Mutations in a nanobody designed against a sponge glutaredoxin domain protein

The target is a glutaredoxin domain-containing protein from Porifera: MAAKELVDKILKENKVAVFSKSYCPYCKMAKASLNETGVKYYLMEMEDRPDCDAIQNYLAQLTGGRTVPRVFIGGVCIGGGSETQEMQRSGELVAKLKEVGAL

The starting nanobody, numbered sequentially along its chain, is: QVQLQESGGGLVQAGDSLRLSCTTSGSSISDYYVGWFRQAPGEEREFGASISHIDLINYADSVKGRFTISRDNAKNTVYLQMNSLKAEDTAVYYCAAVHRFRLRPSRWYDYWGQGTQVTVSS

Structure prediction before any mutation:
């Protein structure tokens, strides 16, 4: 499955999705912030995938950024780990998750 | 930069249907996450429904099963089909949009329409 088709399918099927590399501190930060809410989310740890570069290239095309994590709520990229943590600290993360029906 | 215009509001009876339209200008709707919100007098603005640029759809519990959101990129329009209307659906309905590359921690939607009044009489 081509990277575009794979990512688009994931975003269509999941209200919350995280594209991540397990060793990345910002990815751990994003996951920790989401875990505090109790939300279920799709997680792709990409570092050992043969299509990792293709997925990151498509994510860059889709979001304007190639870095990990890429965090999506309701099909809209909210950014990476710092943005997710900031939304959690302000209470906005829970509010947005409820808005899209993920909580 | 995108501009949004709602249309299709009006006065109807309980049980009736209405279709609202949100038409974009200045940019294609195909790049935007679009939401419908509503606000009754003296109340906070309330989420109703949303559709992403890849057609991921969400509904508030209060409208699920009665409202249907859809997108027509060729017409630069997002629709809200409202069936089985109730008096409690009376509100000004707003569409709002955010570009698929733009989400900010302190707000989600960058652009808002002026609103269209829906009044449901019993």
């Amino acid at each position: 499955m081509a990277a575009k088709e794979l990512v688009d399918k994931i975003l269509k099927e999941n209200k919350v999705a995280v594209f991540s590399k397990s060793y990345c501190p910002y990815c751990k930060m994003a996951k920790a912030s989401l875990n505090e809410t109790g939300v279920k989310y799709y997680l792709m740890e990409m570092e050992d995938r043969p299509d990792c570069d293709a997925i990151q290239n498509y994510l860059a095309q889709l979001t304007g950024g190639r870095t990990v994590p890429r965090v999506f709520i309701g099909g809209v990229c909210i950014g990476g780990g710092s943005e997710t943590q900031e939304m959690q600290r302000s209470g906005e993360l829970v509010a947005k998750l409820k808005e899209v029906g993920a909580l | 930069q995108v501009q949004l215009q709602e249309s299709g509001g009006g006065l109807v009876q309980a049980g009736d249907s209405l279709r609202l339209s949100c038409t974009t200008s200045g940019s294609s709707i195909s790049d935007y996450y679009v939401g419908w919100f509503r606000q009754a007098p003296g109340e906070e603005r309330e989420f109703g429904a949303s559709i992403s640029h890849i057609d991921l759809i969400n509904y508030a519990d209060s409208v699920k099963g009665r409202f249907t959101i859809s997108r027509d990129n060729a017409k630069n329009t997002v629709y809200l089909q409202m069936n089985s209307l109730k008096a409690e659906d009376t509100a000004v309905y707003y569409c709002a949009a955010v570009h698929r590359f733009r989400l900010r921690p302190s707000r989600w939607y960058d652009y808002w329409g002026q609103g269209t009044q829906v009044t449901v009489s019993s």

None of these binders has been made or tested, and all structures and binding effects are predictions.

According to the structural model, combining S52L, L56T and F101L greatly decreases binding. In the starting design, the binder's CDR2 residues Ser52 and Leu56 lie by target Gly74, with Leu56 also against target Lys12, while Phe101 in CDR3 rests on target Gln61, Leu62 and Thr63. The variant has no reliable pose, so the loss cannot be traced to one mutation. The starting design remains the incumbent.

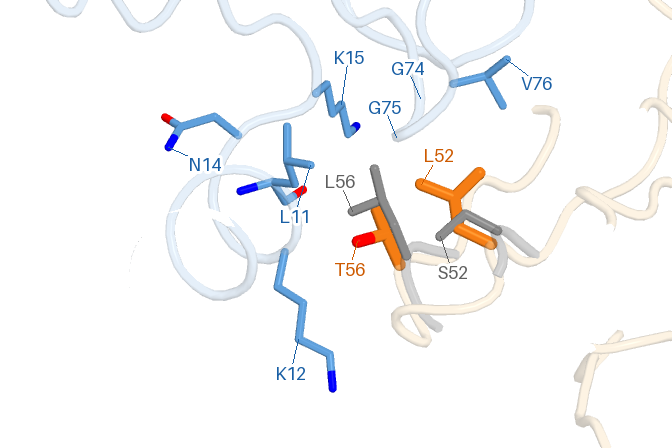
S52L and L56T laid onto the starting pose near target Lys12 and Gly74, with old side chains in gray, new ones in orange and target residues in blue. These views use one predicted model apiece and draw its polar contacts as dashes; some don't hold up in repeat predictions, and the text doesn't count them.

The R100G, F101L variant is expected to keep about the incumbent's affinity and is not carried forward. In CDR3, Arg100 only grazes target Leu62 and Cys77, and glycine makes no lasting contact. Leu101 merely brushes target Leu62 and Thr63, where phenylalanine packed. Neither large side chain appears essential at this stage, although opposing effects could cancel.

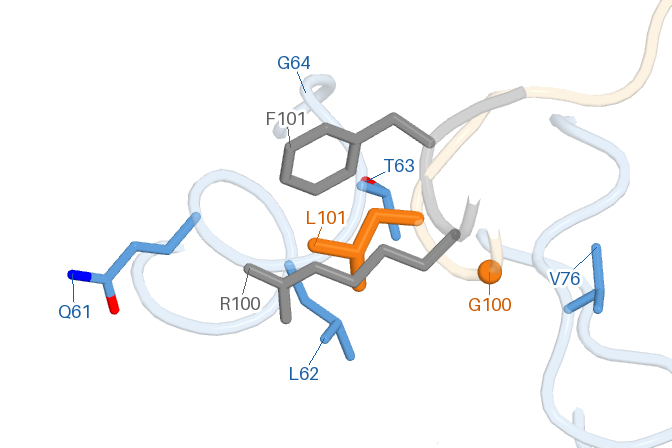
R100G and F101L beside target Gln61, Leu62 and Thr63.

The L56D, W108E, Y109H variant is thought to be far less able to bind and is dropped. In the incumbent, Leu56 lies on target Lys12 and Gly74, while in CDR3 Trp108 covers target Ile73 and Lys96 and Tyr109 skims target Glu99. No dependable pose emerges. Acids might seem suited to the nearby lysines, but they sacrifice nonpolar surface that probably matters more.

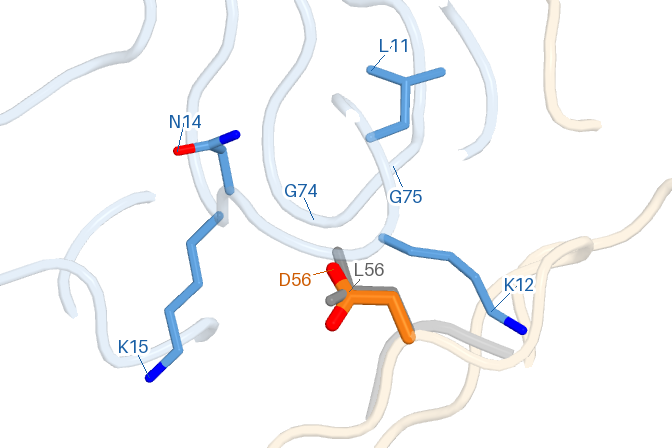
L56D laid onto the earlier pose near target Lys12, Lys15 and Gly74.

In the model, I54R, L56T and F101H together sharply decrease binding, and the incumbent stays. All three replace hydrophobic packing residues with more polar ones, including Ile54 of CDR2, which sits on target Leu11 and Lys12. Arginine there could be repelled by the lysine, but without a credible pose this is conjecture.

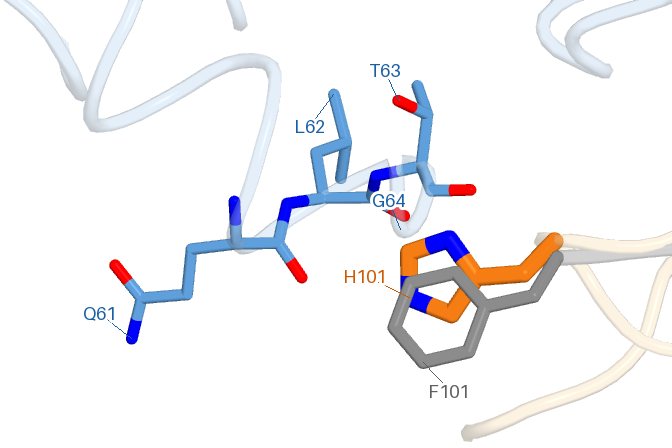
F101H laid onto the earlier pose near target Gln61, Leu62 and Thr63.

The I54V, R100V variant is predicted to gain substantial affinity and becomes the incumbent. Val54 keeps target Lys12 but gives up Leu11. The binder's Val100 packs against target Gly75 and Val76 and forms a backbone-to-backbone hydrogen bond with target Cys77. Valine favors an extended backbone, which may help CDR3 pair with this strand, though the two mutations are not separated. Elsewhere, binder Ser50 gains a hydrogen bond to the backbone of target Glu99, while Phe101 loses target Gln61 and Thr63.

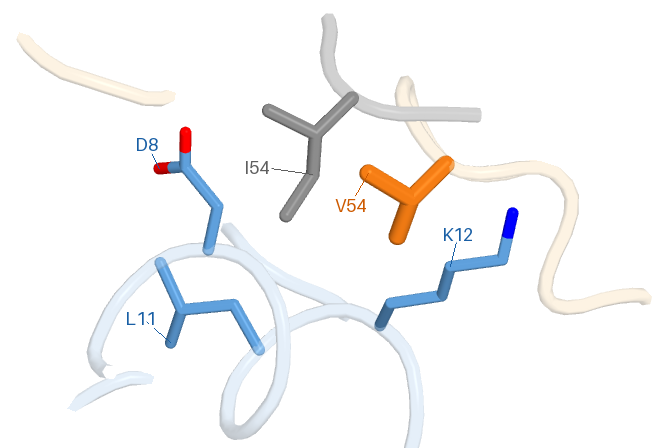
I54V beside target Asp8, Leu11 and Lys12.

The S50Y, D55E, L103P variant is thought to be better able to bind and is adopted. In CDR2, Tyr50 trades the serine's hydrogen bond for one to the backbone of target Val100, and its ring packs on target Glu99 and Val100. Position 55 makes no persistent contact as either acid, and Pro103 in CDR3 touches target Cys77 more lightly than leucine did. The added aromatic surface is a plausible source of the gain, though proline may also stiffen its loop.

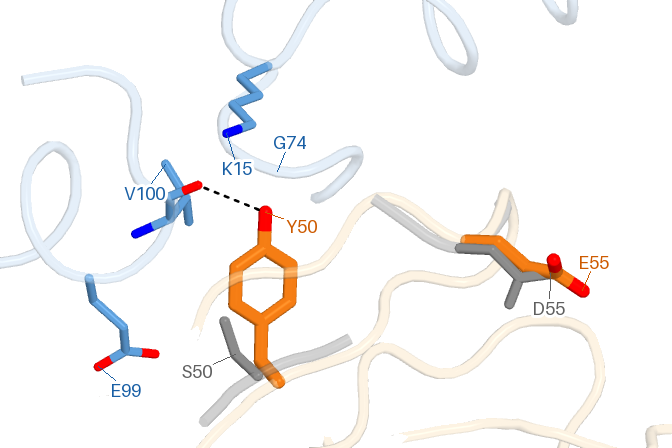
S50Y and D55E with target Lys15, Gly74, Glu99 and Val100.

According to the structural model, Y33A increases binding, and this variant becomes the incumbent. Tyr33 in CDR1 packed on target Gly74, Val76 and Val100 and hydrogen-bonded to Glu99, whereas alanine just reaches Val76. However, the binder's Tyr50 now packs on target Gly74 and bonds to its backbone instead of that of Val100, and binder Val98 meets target Val76. The two tyrosines may have competed for space, so a residue rich in contacts can still be worth removing.

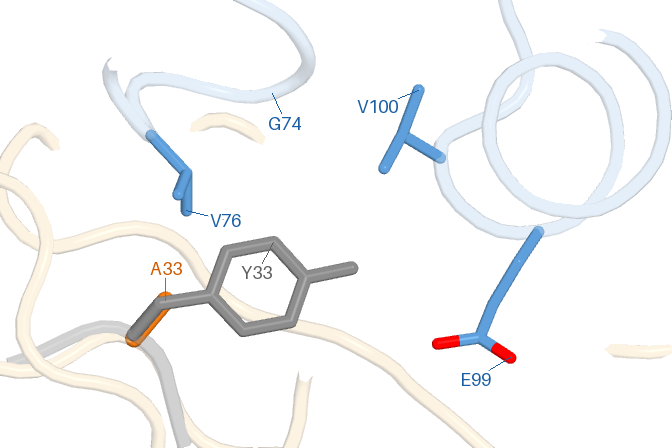
Y33A with target Gly74, Val76, Glu99 and Val100.

The S52Y, N58L, V100I variant is expected to lose much of its affinity and is discarded. No reliable pose is found. In the incumbent, Asn58 of CDR2 hydrogen-bonds to the backbone of target Lys98 and Glu99, which a leucine side chain cannot do. Tyrosine at 52 also adds considerable bulk beside target Gly74, while isoleucine at 100 is a modest enlargement.

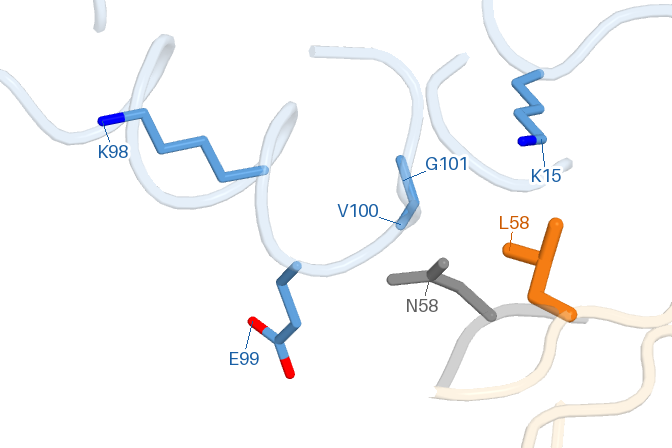
N58L beside target Lys98, Glu99, Val100 and Gly101.

The Y50H, L56I variant is thought to bind much less well and is set aside. His50 preserves the hydrogen bond to target Gly74 but not the packing on target Gly74 and Val100. Ile56 shifts toward target Leu11, keeping Lys12 and leaving Lys15 and Gly74. The binder's Asn58 also loses both backbone hydrogen bonds, suggesting that these conservative changes unseat CDR2 more widely.

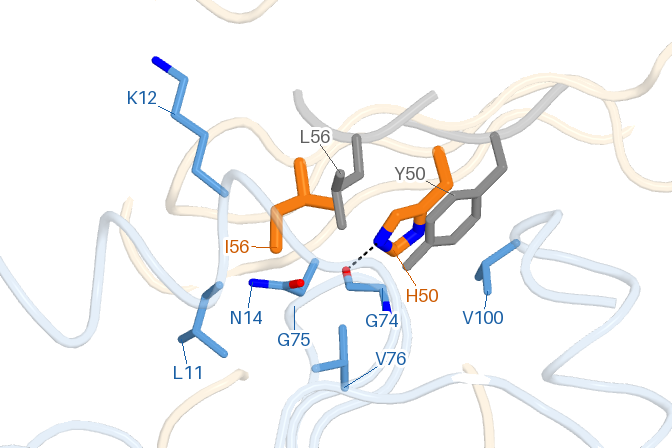
Y50H and L56I with target Leu11, Lys12, Gly74 and Val100.

The model indicates that Y50L, I57D and P103V together greatly decrease binding, so the incumbent stands. Leu50 packs on target Glu99 and Val100 but has no hydroxyl to offer target Gly74. Asp57 in CDR2 loses isoleucine's slight contact with target Lys15 and forms no steady salt bridge, while Val103, like proline, only brushes target Cys77. Weaker anchoring around Gly74, which binder Leu56 also leaves, may contribute.

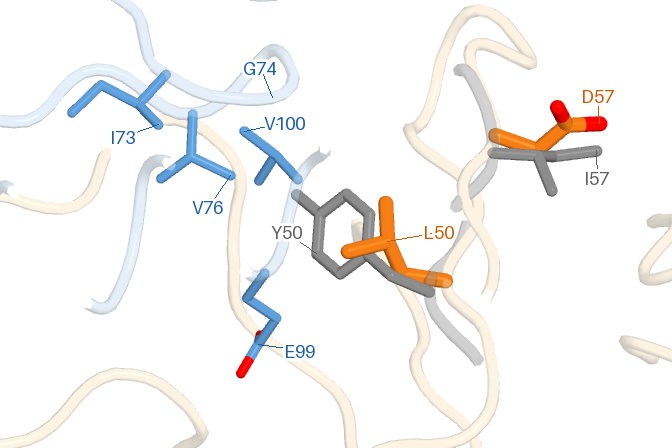
Y50L and I57D with target Gly74, Glu99 and Val100.

The Y50S, V100K, P103L variant is predicted to lose considerable affinity and is not kept. Ser50 and Leu103, both reversions to the starting sequence, make no stable target contact. Lys100 retains the backbone bond with target Cys77 but packs on target Leu62 instead of Val76. With position 33 now alanine, removing Tyr50 probably leaves the target's Gly74 and Val100 poorly covered.

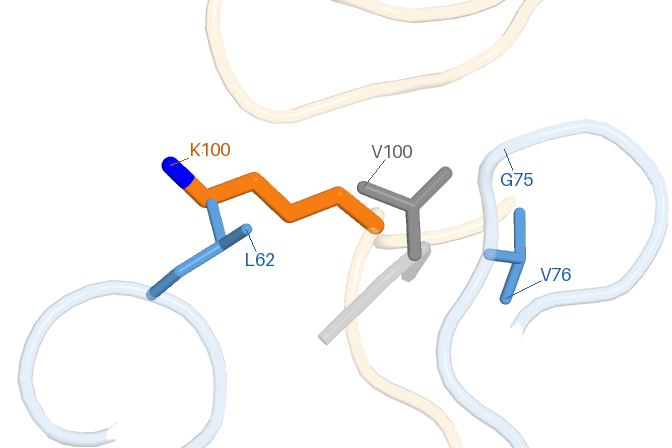
V100K beside target Leu62, Gly75 and Val76.

S52L alone is thought to leave the binder far less able to bind, and is rejected. Serine makes only marginal contact with target Gly74, yet leucine leaves no credible pose. There is probably no room for a large side chain here. Such crowding could also account for the earlier losses in variants carrying leucine or tyrosine at 52.

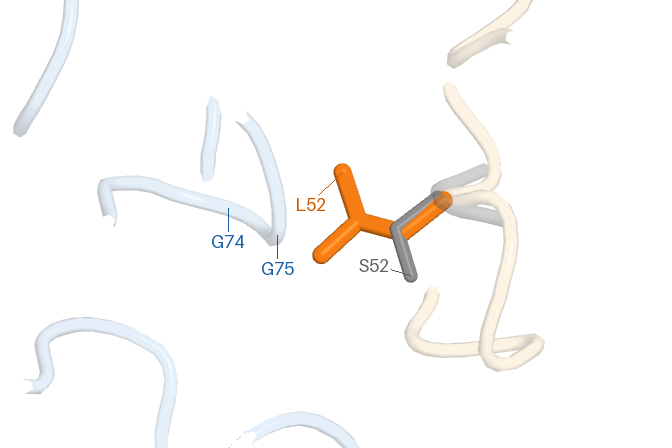
S52L laid onto the earlier pose beside target Gly74 and Gly75.

According to the structural model, V100I leaves binding essentially unaffected, and valine is retained. Isoleucine keeps the backbone bond with target Cys77 but no longer packs on Val76. Binder Arg102 gains a backbone bond with that cysteine while some CDR2 contacts lapse, so the changes appear to balance. V100I is therefore unlikely to explain the earlier loss alongside S52Y and N58L.

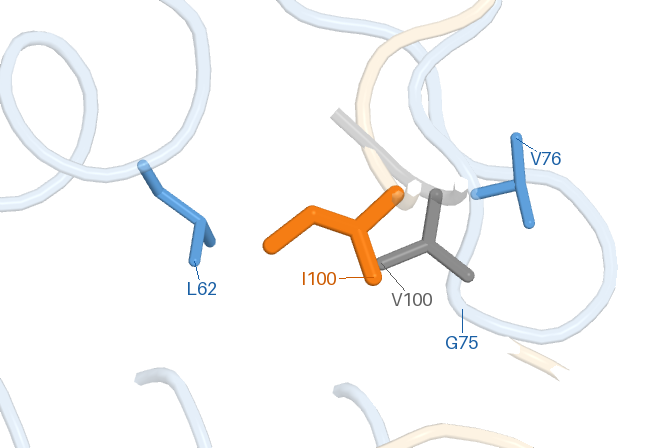
V100I beside target Leu62, Gly75 and Val76.

The Y50I, V54Y variant is expected to lose a great deal of affinity and is dropped. Tyr54 hydrogen-bonds to target Asp8 and packs more broadly than valine, reaching target Leu11 and Gly75 as well as Lys12. Ile50, however, loses target Gly74 and scarcely meets target Glu99 and Val100. The new contacts may fail to offset the loss of Tyr50, or Tyr54 may itself disturb the fit.

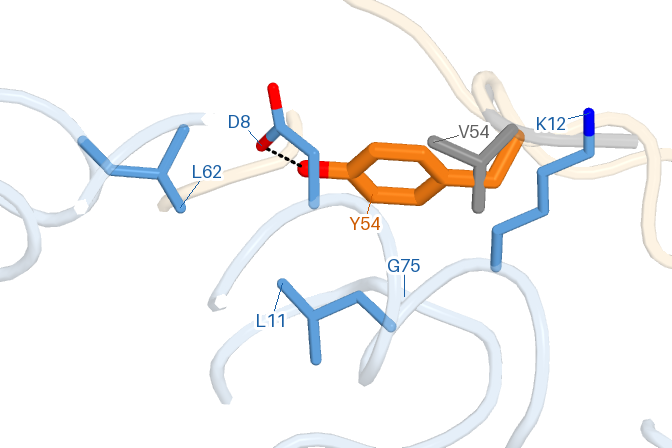
V54Y with target Asp8, Leu11, Lys12 and Gly75.

Y109S is thought to make the binder much less able to bind, and is not adopted. In the incumbent, Tyr109 both packs on and hydrogen-bonds to target Glu99, whereas serine seems too short to do either. Binder Trp108 picks up a hydrogen bond to that glutamate, but Leu56 and Asn58 shed contacts. This single mutation suggests that Tyr109 helps position the wider interface.

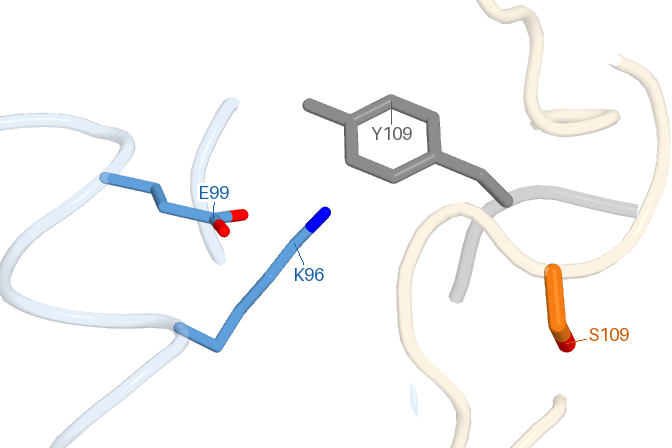
Y109S beside target Lys96 and Glu99.

In the model, Y50R with F101I strongly decreases binding, and the incumbent is unchanged. Arg50 reproduces the tyrosine's contacts and adds a salt bridge to target Glu99. Ile101 loses the packing that phenylalanine made on target Leu62, Thr63 and Phe72, and binder Val100 leaves target Val76. Lost CDR3 packing is a possible cause, although leucine at 101 was tolerated in an earlier background and confining a charged arginine may carry its own cost.

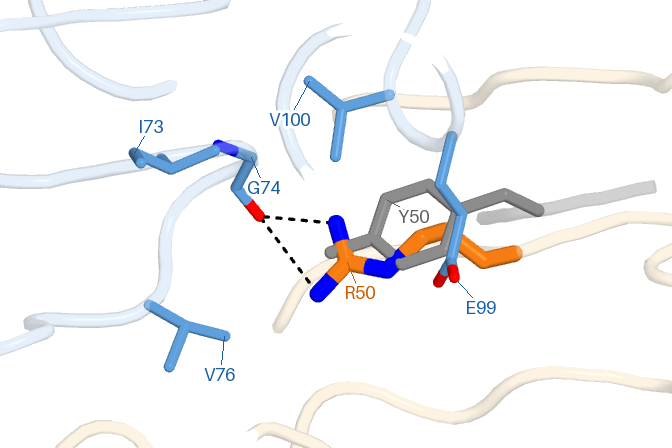
Y50R with target Gly74, Val76, Glu99 and Val100.

The best design overall carries Y33A, S50Y, I54V, D55E, R100V and L103P. It has a confidently modelled interface and is predicted to bind far better than the starting nanobody. Its sequence is: QVQLQESGGGLVQAGDSLRLSCTTSGSSISDYAVGWFRQAPGEEREFGAYISHVELINYADSVKGRFTISRDNAKNTVYLQMNSLKAEDTAVYYCAAVHVFRPRPSRWYDYWGQGTQVTVSS

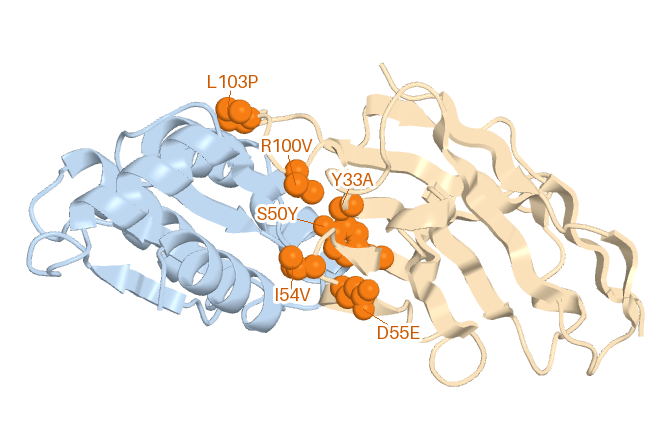
The final complex, with the target in pale blue, the binder in pale orange and side chains that differ from the start as orange spheres.

The predictions favor a binder that fits closely around the target's Gly74 to Cys77 segment and grips the region around its Glu99. In CDR2, they favor Tyr50 for combined packing and backbone hydrogen bonding at target Gly74, helped by a small residue at CDR1 position 33. They also favor a small Ser52, hydrophobic Val54 and Leu56 against target Lys12, and Asn58 to bond with the backbone of target Lys98 and Glu99. In CDR3, valine or isoleucine at 100 suits backbone pairing with target Cys77, Phe101 covers target Leu62 and Phe72, Trp108 covers the nonpolar patch at target Ile73, Val76 and Ile78, and Tyr109 holds target Glu99.

The clearest changes to avoid, each supported by a single mutation, are enlarging position 52, cutting Tyr109 back to serine and restoring tyrosine at 33 beside Tyr50. Replacing Tyr50, Leu56, Asn58 or Trp108 is also disfavored, though only in combination with other changes. No variant that introduces a new charge is predicted to bind better, even when it forms a salt bridge.